# Fitting a helical minibinder to a zebrafish phosphatase domain

How can a small helical protein cover a surface where aromatic rings, exposed strand backbone and charged side chains lie side by side? Burying the nonpolar groups is generally favorable, but any polar group that loses its water needs a new partner. The site considered here, on the tyrosine-protein phosphatase domain of protein tyrosine phosphatase domain-containing protein 1 from Danio rerio, poses this problem.

Target sequence: YSSWITDHLLAMARPSTEIVEKFNIIEQFHVCGLKTVINLQRPGEHASCGSTLEPESGFTYRPELFMEAGIYFYNFGWKDYGVASLTTILDMVKVMSFAMQEGKIAVHCHAGLGRTGVLIACFLVFTSRMSADQAILFVRAKRPNSIQTRGQLLCVREFAQFLVPLRSVFSC

Starting minibinder, 89 residues: SQVMLHKIFSKFVSDYVNAPVEEKEKAVIQYARDAAEYVRGRRFNEREARTAQHMGDLAAYLTADDGFKYRAVFDVDRKRGRVRVYLQQ

Co-folded model of the target and the binder:
Amino acid sequence: YSSWITDHLLAMARPSTEIVEKFNIIEQFHVCGLKTVINLQRPGEHASCGSTLEPESGFTYRPELFMEAGIYFYNFGWKDYGVASLTTILDMVKVMSFAMQEGKIAVHCHAGLGRTGVLIACFLVFTSRMSADQAILFVRAKRPNSIQTRGQLLCVREFAQFLVPLRSVFSC
Amino acid sequence: SQVMLHKIFSKFVSDYVNAPVEEKEKAVIQYARDAAEYVRGRRFNEREARTAQHMGDLAAYLTADDGFKYRAVFDVDRKRGRVRVYLQQ
Repeated sequence: YSSWITDHLLAMARPSTEIVEKFNIIEQFHVCGLKTVINLQRPGEHASCGSTLEPESGFTYRPELFMEAGIYFYNFGWKDYGVASLTTILDMVKVMSFAMQEGKIAVHCHAGLGRTGVLIACFLVFTSRMSADQAILFVRAKRPNSIQTRGQLLCVREFAQFLVPLRSVFSC
Repeated sequence: SQVMLHKIFSKFVSDYVNAPVEEKEKAVIQYARDAAEYVRGRRFNEREARTAQHMGDLAAYLTADDGFKYRAVFDVDRKRGRVRVYLQQ
């Protein structure tokens, strides 16, 4: 259900409260130093699929499970099989870059392939000197079938182009 | 538990990231209000104080260079376990 893309970035499928409890996910996160969970699903997404949605959160788990353990939780609602705007992705990767100072990050959507793959690839472009295509290949090598649509693939390329003028302003 | 700090923080990050440009400052203002209301008169242990510092540091990081009229300031006193949150022009 999960793949380490880097030593600090975990891509995963959505968890459920049942899975978190049954597999002691919180304990495993503490042991490996994971400090942040990012959920790319929209509340109420896939209500008819798999695990039952929790009524207060609209996800298959309660975010409070992570918060009680001191794990930061972010929800960046993103259409399934869709793309986010380039400025939204920039804000997301800036948040990820800041959060990395606290520890490791888990990113999930529904299956942890499409939206998760796009965001992680964009993060690699932002934080490293990878080209868009290098980042896409890297993510797909670590988690096969990542970045599921042509629109998602083009989103990573467009994000990389979007950064070019900004890199002359930012010192990284 | 520090759940309420995390809830206020999580709501802000979600609102800010997803807001259109013209509404991002509103998210910052609401964050400062929510946080100020919660921290008023409360004491915080070392772990909670670290969380509050992180909340303020991220807001400062995200809103640097945005040209907003207001910024959210988190003033964390770890020795006393006190937090003050306010808007600054």

All structures and effects on binding below are computational judgments of a modelled interface, and none is measured.

At the start, binder helix 1 runs from the target's E64, M67 and E68 along the strand Y72 to N75 and on to F76. Helix 2 supplies K24, which pairs with the target's D91, and helix 3 lies against the target's K94, V95, F98 and E102. Each trial makes one or more substitutions in the incumbent, the best design so far, and is compared with it.

## Around the target's Y72, Y74 and F98

Trial 1. What is the expected affinity change for the R50H variant?

Prediction: None to speak of. R50, on binder helix 3, has no steady partner, whereas histidine rests against the target's E102 and hydrogen bonds to it. Packing on the target's Y72 also shifts, with binder T51 and M55 arriving and F9 leaving. The new contacts bring no net advantage, so the starting design remains the incumbent.

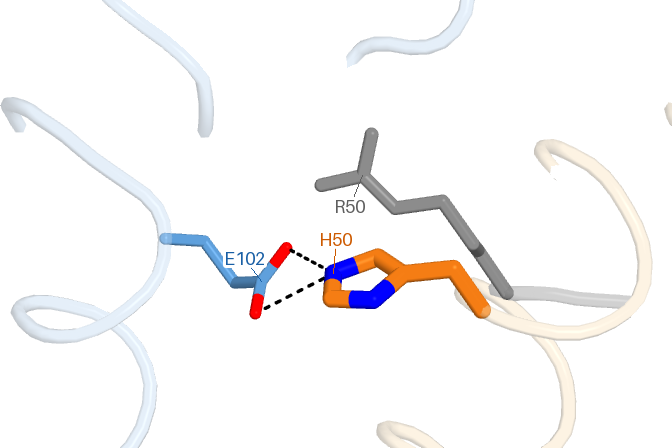
R50H beside target E102, with the old side chain in gray, the new one in orange and the target residue in blue. Each close-up shows one of several predicted models, with close polar atoms joined by dashes; the text counts only contacts that most of the models share.

Trial 2. Is any binding benefit expected from F9E?

Prediction: Yes, a predicted benefit, and F9E is carried forward. On helix 1, phenylalanine lies against the target's Y72 and Y74. Glutamate gives up Y72 but still touches Y74 and hydrogen bonds to it, as a carboxylate readily can with a tyrosine hydroxyl. Binder L58 now reaches the target's Y74, and L62 its K94. The gain could come from the hydrogen bond, or from removing a ring that keeps helix 3 from settling.

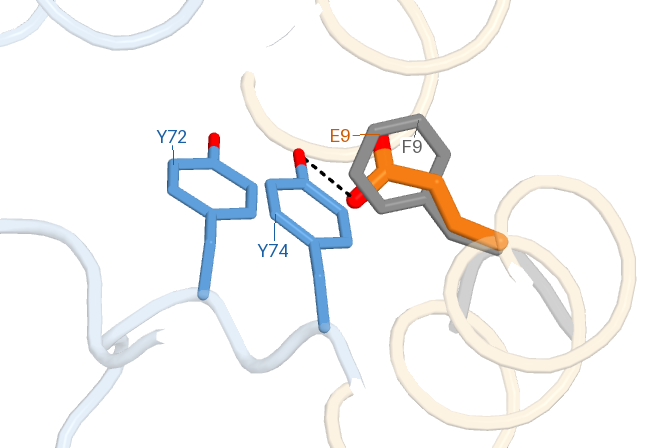
F9E with target Y72 and Y74.

Trial 3. Is the D57L variant predicted to bind more tightly than the incumbent?

Prediction: No, modelled binding is essentially unchanged, and D57 stays. Both aspartate and leucine lean on the target's F98 from helix 3. A hydrocarbon side chain seems the more natural neighbor for a phenyl ring, but it picks up no further partner, which suggests that this contact contributes little.

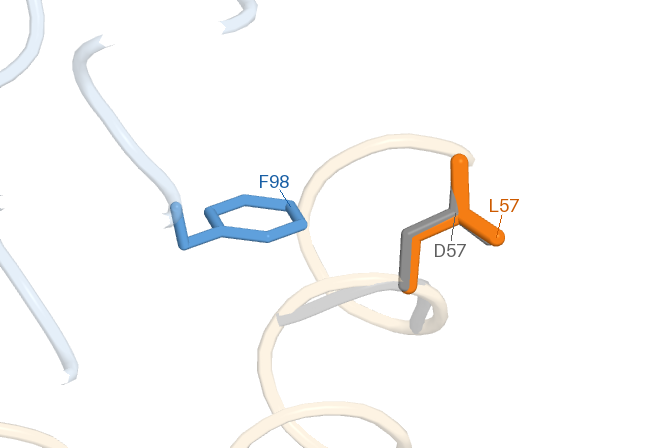
D57L with target F98.

Trial 4. What affinity change is expected for T51V?

Prediction: A slight increase, enough to make this variant the incumbent. Threonine and valine both only graze the target's Y72 from helix 3. Exchanging a hydroxyl for a methyl group may suit the aromatic surroundings a little better. Farther off, binder Q2 gains a hydrogen bond to the backbone of target E68, so the effect need not be local.

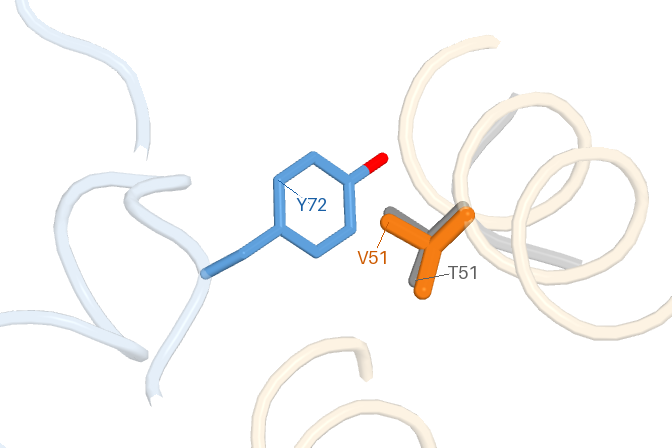
T51V with target Y72.

## The target's strand and its flanking helices

Trial 5. Is any binding benefit expected from K7R, E9L, S10N and V51I together?

Prediction: No benefit and no harm, so the set is dropped. R7 keeps lysine's salt bridge to target E64, and I51 still only brushes target Y72. L9 trades the hydrogen bond to target Y74 for packing against both tyrosines. S10 hydrogen bonds to the target backbone at F73, while N10 does so at N75. Other hydrogen bonds appear, but binder V17 loses its packing against target F76 and M92. Gains and losses may cancel.

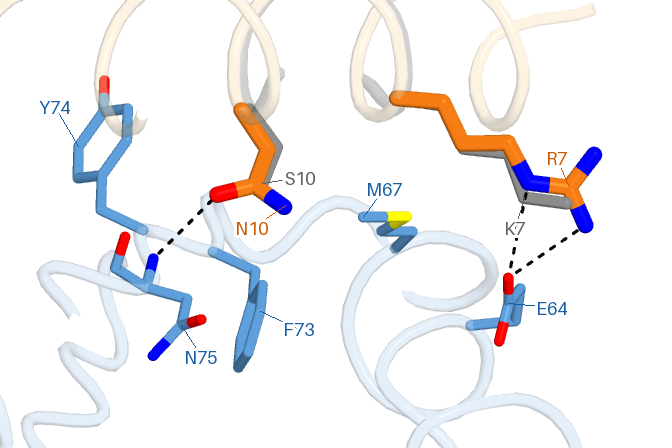
S10N and K7R with target E64, M67, F73, Y74 and N75.

Trial 6. With K7R alone, is the binder predicted to hold the target more tightly?

Prediction: No, computed binding is about the same, and K7 is retained. Either residue reaches from helix 1 across the target's E64 and M67 and forms a salt bridge with E64. Both offer a long flexible stem with a positive tip, which probably explains why they are interchangeable.

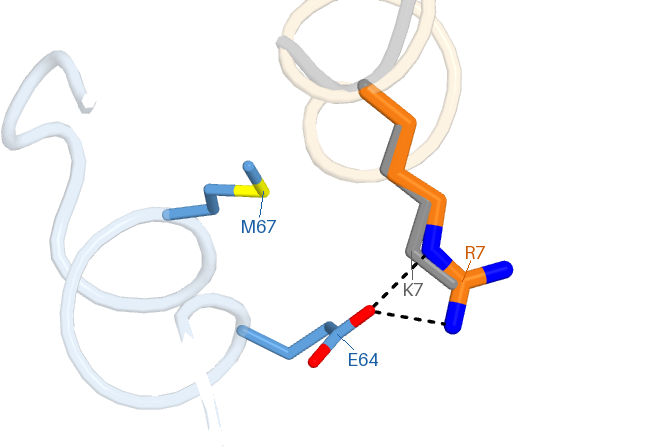
K7R with target E64 and M67.

Trial 7. What is the expected affinity change when H6N, R50Y, H54Y and L58V are combined?

Prediction: A slight decrease, so the incumbent stands. N6 keeps the target's M67 but lets go of its Y72, and the shorter V58 keeps the target's F98 but no longer reaches its Y74. Y50 adds a hydrogen bond to target E102, while Y54 has the same partners as histidine. Thinner packing over the target's tyrosines is a plausible cause, although no single substitution can be blamed.

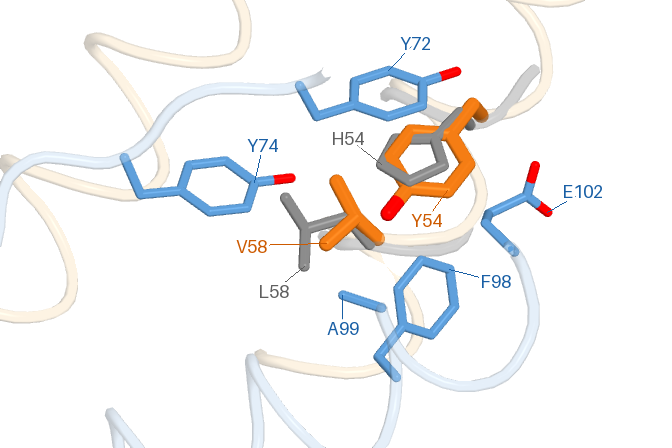
H54Y and L58V with target Y72, Y74, F98, A99 and E102.

## Binder positions facing target Y74

Trial 8. Is any binding benefit expected from E9W?

Prediction: None. It is a large predicted liability, and E9 stays. Tryptophan lies against the target's Y72 and Y74, much as the original phenylalanine does, and forfeits glutamate's hydrogen bond. Binder H54 gains hydrogen bonds, but S10 loses its packing against target F73, and L62 comes away from target K94. The bulky indole may prevent the surrounding residues from seating well.

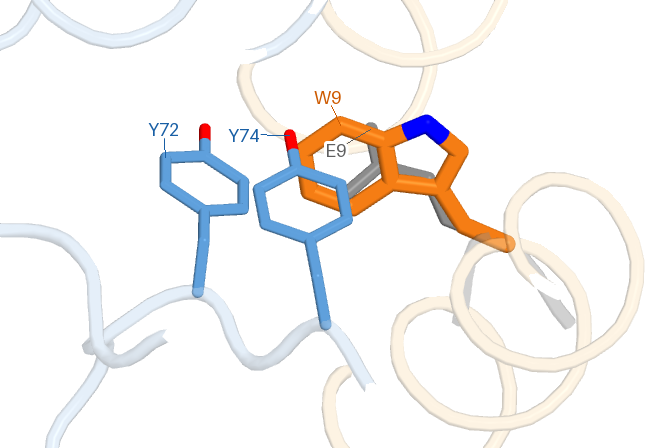
E9W with target Y72 and Y74.

Trial 9. Is the E9L variant predicted to bind more tightly than the incumbent?

Prediction: No, binding is essentially unchanged in the model, and E9 is kept. Leucine also touches the target's Y72 and Y74 without hydrogen bonding, while binder H54 gains hydrogen bonds to target Y74 and E102. Glutamate's own hydrogen bond therefore looks dispensable. Since glutamate and leucine fare alike, and phenylalanine and tryptophan both trail glutamate, the likeliest lesson is that position 9 accommodates a large ring poorly.

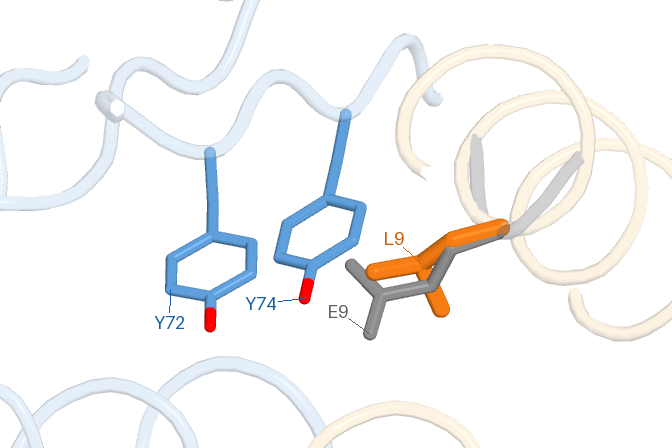
E9L with target Y72 and Y74.

Trial 10. What affinity change is expected for L58F?

Prediction: A large decrease, and the substitution is rejected. In the incumbent, L58 extends from helix 3 to touch the target's Y74 and F98. With phenylalanine, the binder cannot be placed reliably on the target, so there are no trustworthy new contacts to compare. A rigid ring may be too large for the space that leucine fills.

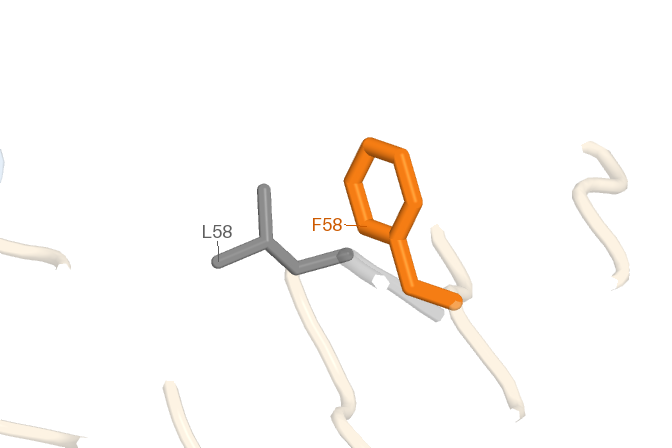
L58F, with the previous binder laid onto the new pose.

## The perimeter of the site

Trial 11. Is any binding benefit expected from S10A, S14F, R50H and D66Y together?

Prediction: Yes, a slight predicted benefit, and all four enter the incumbent. The two helix 1 serines give up hydrogen bonds to the target backbone at F73 and N75. A10 makes only glancing contact, but F14 settles against the target's N75 and F76. H50 hydrogen bonds to target E102, and Y66 to target D91 from a loop position that previously had no steady partner.

Binder N18 also gains a hydrogen bond to the backbone of target F76, and binder D65 a salt bridge with target K94. The wider footprint may outweigh the lost serine bonds. The credit belongs to the group, though R50H alone is neutral in trial 1.

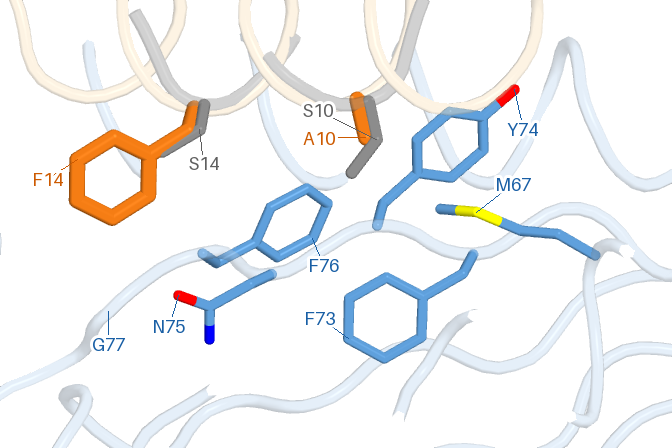
S10A and S14F with target M67 and F73 through G77.

Trial 12. Is the D57G variant predicted to bind more tightly than the incumbent?

Prediction: Yes, slightly more tightly in the model, and G57 is carried forward. Aspartate's contact with the target's F98 all but vanishes, while binder H50 now packs against target E102. Glycine usually destabilizes a helix, and these contacts do not readily explain the gain. Losing the charge is unlikely to be the whole answer, because leucine also removes it and brings no benefit in trial 3.

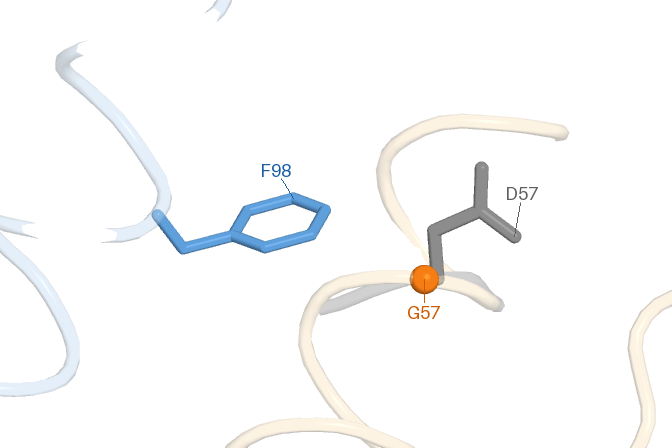
D57G with target F98.

Trial 13. What is the expected affinity change for the Q2L variant?

Prediction: None to speak of, so Q2 remains. Near the start of helix 1, glutamine hydrogen bonds to the backbone of target E68. Leucine's side chain cannot, and it only skims the target's M67, E68 and G70. Binder E9 and V51 meanwhile gain contact with target Y72. A hydrogen bond at the rim may be worth little when water can replace it.

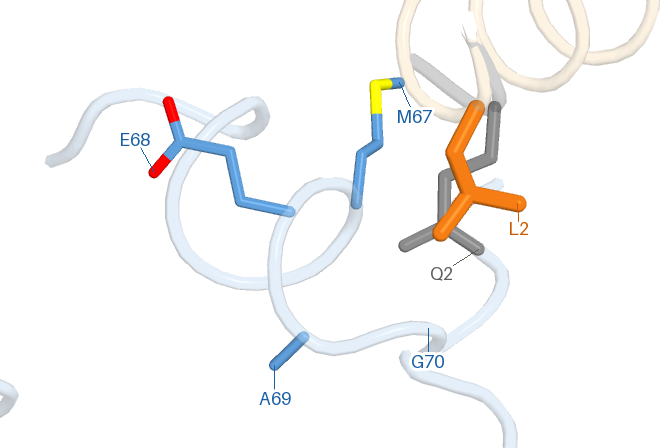
Q2L with target M67, E68, A69 and G70.

Trial 14. Is any binding benefit expected from H54V?

Prediction: Neither benefit nor harm, and H54 is kept. From helix 3, histidine spans the target's Y72, F98 and E102. Valine loses E102 but still meets both rings. This suggests that nonpolar contact with the aromatic pair is sufficient here, with no particular need for an imidazole.

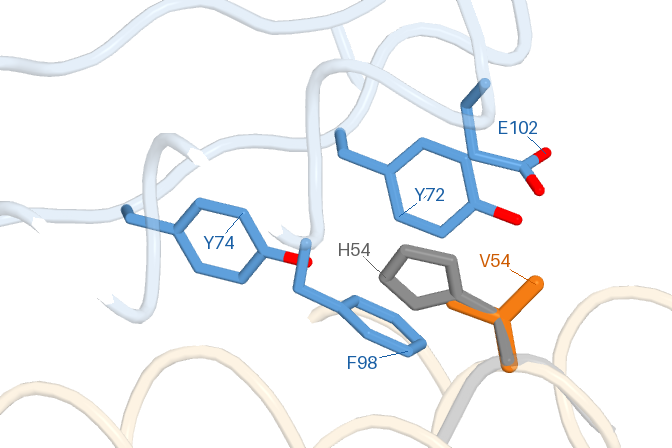
H54V with target Y72, Y74, F98 and E102.

## Across the target from E64 to F76 and V95

Trial 15. Is the F14L variant predicted to bind more tightly than the incumbent?

Prediction: No, computed binding hardly moves, and F14 stays. Phenylalanine covers the target's N75 and F76, whereas leucine touches only F76. Binder V17 also slips off the target's F76 and M92. A smaller nonpolar side chain appears adequate, so the gain in trial 11 probably does not depend on a ring at position 14.

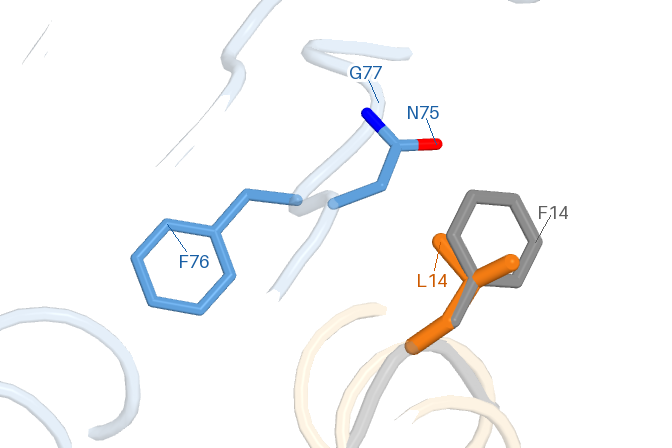
F14L with target N75, F76 and G77.

Trial 16. What affinity change is expected for K7R in the present incumbent?

Prediction: Essentially none, and lysine is again retained. Arginine preserves the salt bridge with target E64 and the packing against target M67, while binder L58 gains a contact with target V95. The agreement with trial 6 suggests that either positive residue serves, even after changes farther along helix 1.

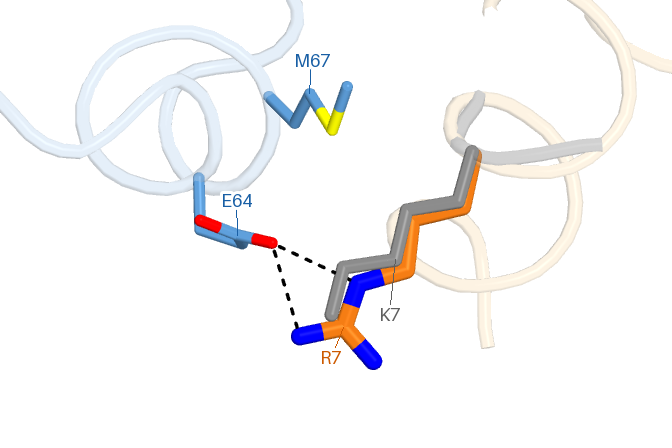
K7R beside target E64 and M67.

Trial 17. Is any binding benefit expected from L58F in the present incumbent?

Prediction: None. It is a predicted liability, and L58 stays. This time there is a pose to inspect, in which phenylalanine keeps the target's Y74 and F98 and adds its V95. However, binder V13 loses that same V95, and binder V17 loses target D91. The ring seems to claim space at the expense of helix 1, a crowding that would also fit trial 10.

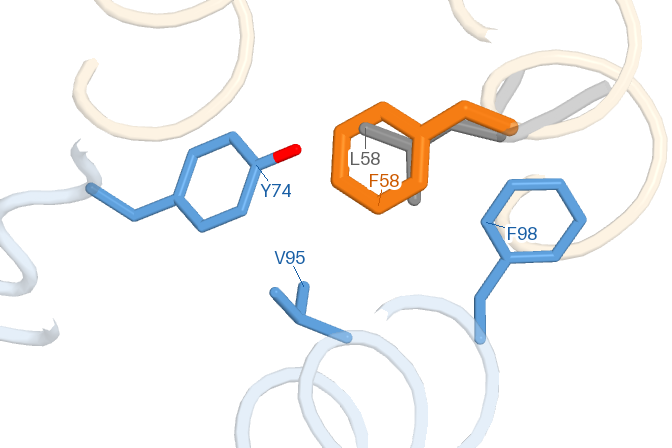
L58F with target Y74, V95 and F98.

Trial 18. Is the V17I variant predicted to bind more tightly than the incumbent?

Prediction: No, modelled binding is much the same, so V17 is kept. Both branched side chains sit against the target's F76, D91 and M92. Their neighbors adjust, with binder F14 moving from target F76 to P43 and binder V13 losing target V95. The extra carbon apparently redistributes the packing without improving it.

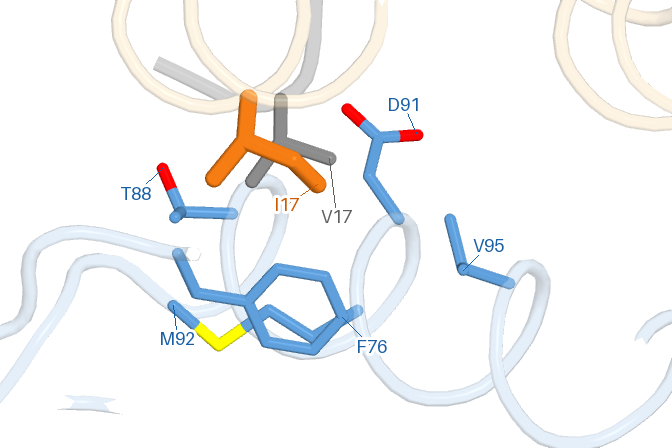
V17I with target F76, T88, D91, M92 and V95.

Trial 19. What is the expected affinity change for the N18H variant?

Prediction: None of note, and N18 remains. Histidine preserves asparagine's hydrogen bond from helix 1 to the backbone of target F76 and also packs against that residue. Binder Y61 gains a hydrogen bond to target S97, but binder V17 loses the target's F76 and M92. The exchange appears to be roughly even.

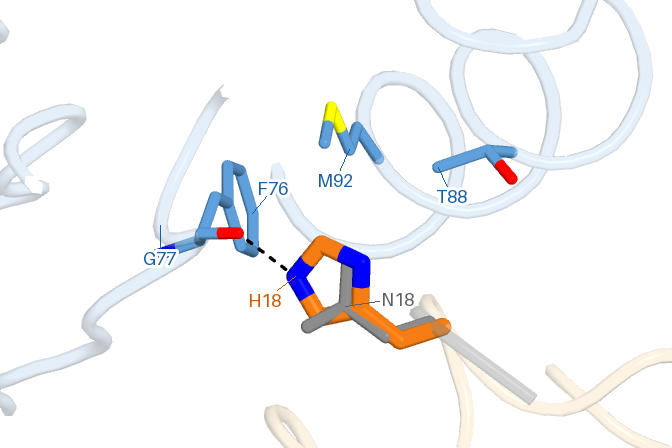
N18H with target F76, G77, T88 and M92.

## The interface as a whole

The best design overall is the incumbent from trial 12. It carries F9E, S10A, S14F, R50H, T51V, D57G and D66Y, has a confidently modelled interface, and is predicted to bind far better than the start.

Final sequence: SQVMLHKIEAKFVFDYVNAPVEEKEKAVIQYARDAAEYVRGRRFNEREAHVAQHMGGLAAYLTADYGFKYRAVFDVDRKRGRVRVYLQQ

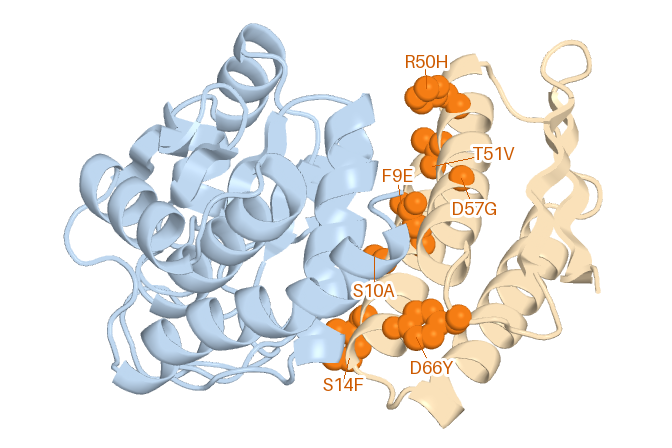
The final complex, with the target in pale blue, the binder in pale orange and the side chains that differ from the start as orange spheres.

The predictions favor a binder that covers the target's Y72, Y74, F76, V95 and F98 without crowding them. The clearest preferences lie opposite target Y74, where binder position 9 suits a medium-sized glutamate or leucine and position 58 suits leucine. Binder V13, Y61 and L62 complete the modelled core, although no trial varies them. Nearby there is more freedom: phenylalanine or leucine at 14, valine or isoleucine at 17, and histidine or valine at 54. Valine at 51 and glycine at 57 are slightly favored, for less certain reasons.

Around that core, the favored design gives the target's charges polar partners. Target E64 meets binder K7, for which arginine serves equally, target D91 meets K24 and Y66, target K94 meets D65, and target E102 meets H50. Extra contacts alone often leave predicted binding unchanged. What the predictions most clearly disfavor is a large aromatic side chain at binder position 9 or 58, even when it touches more of the target.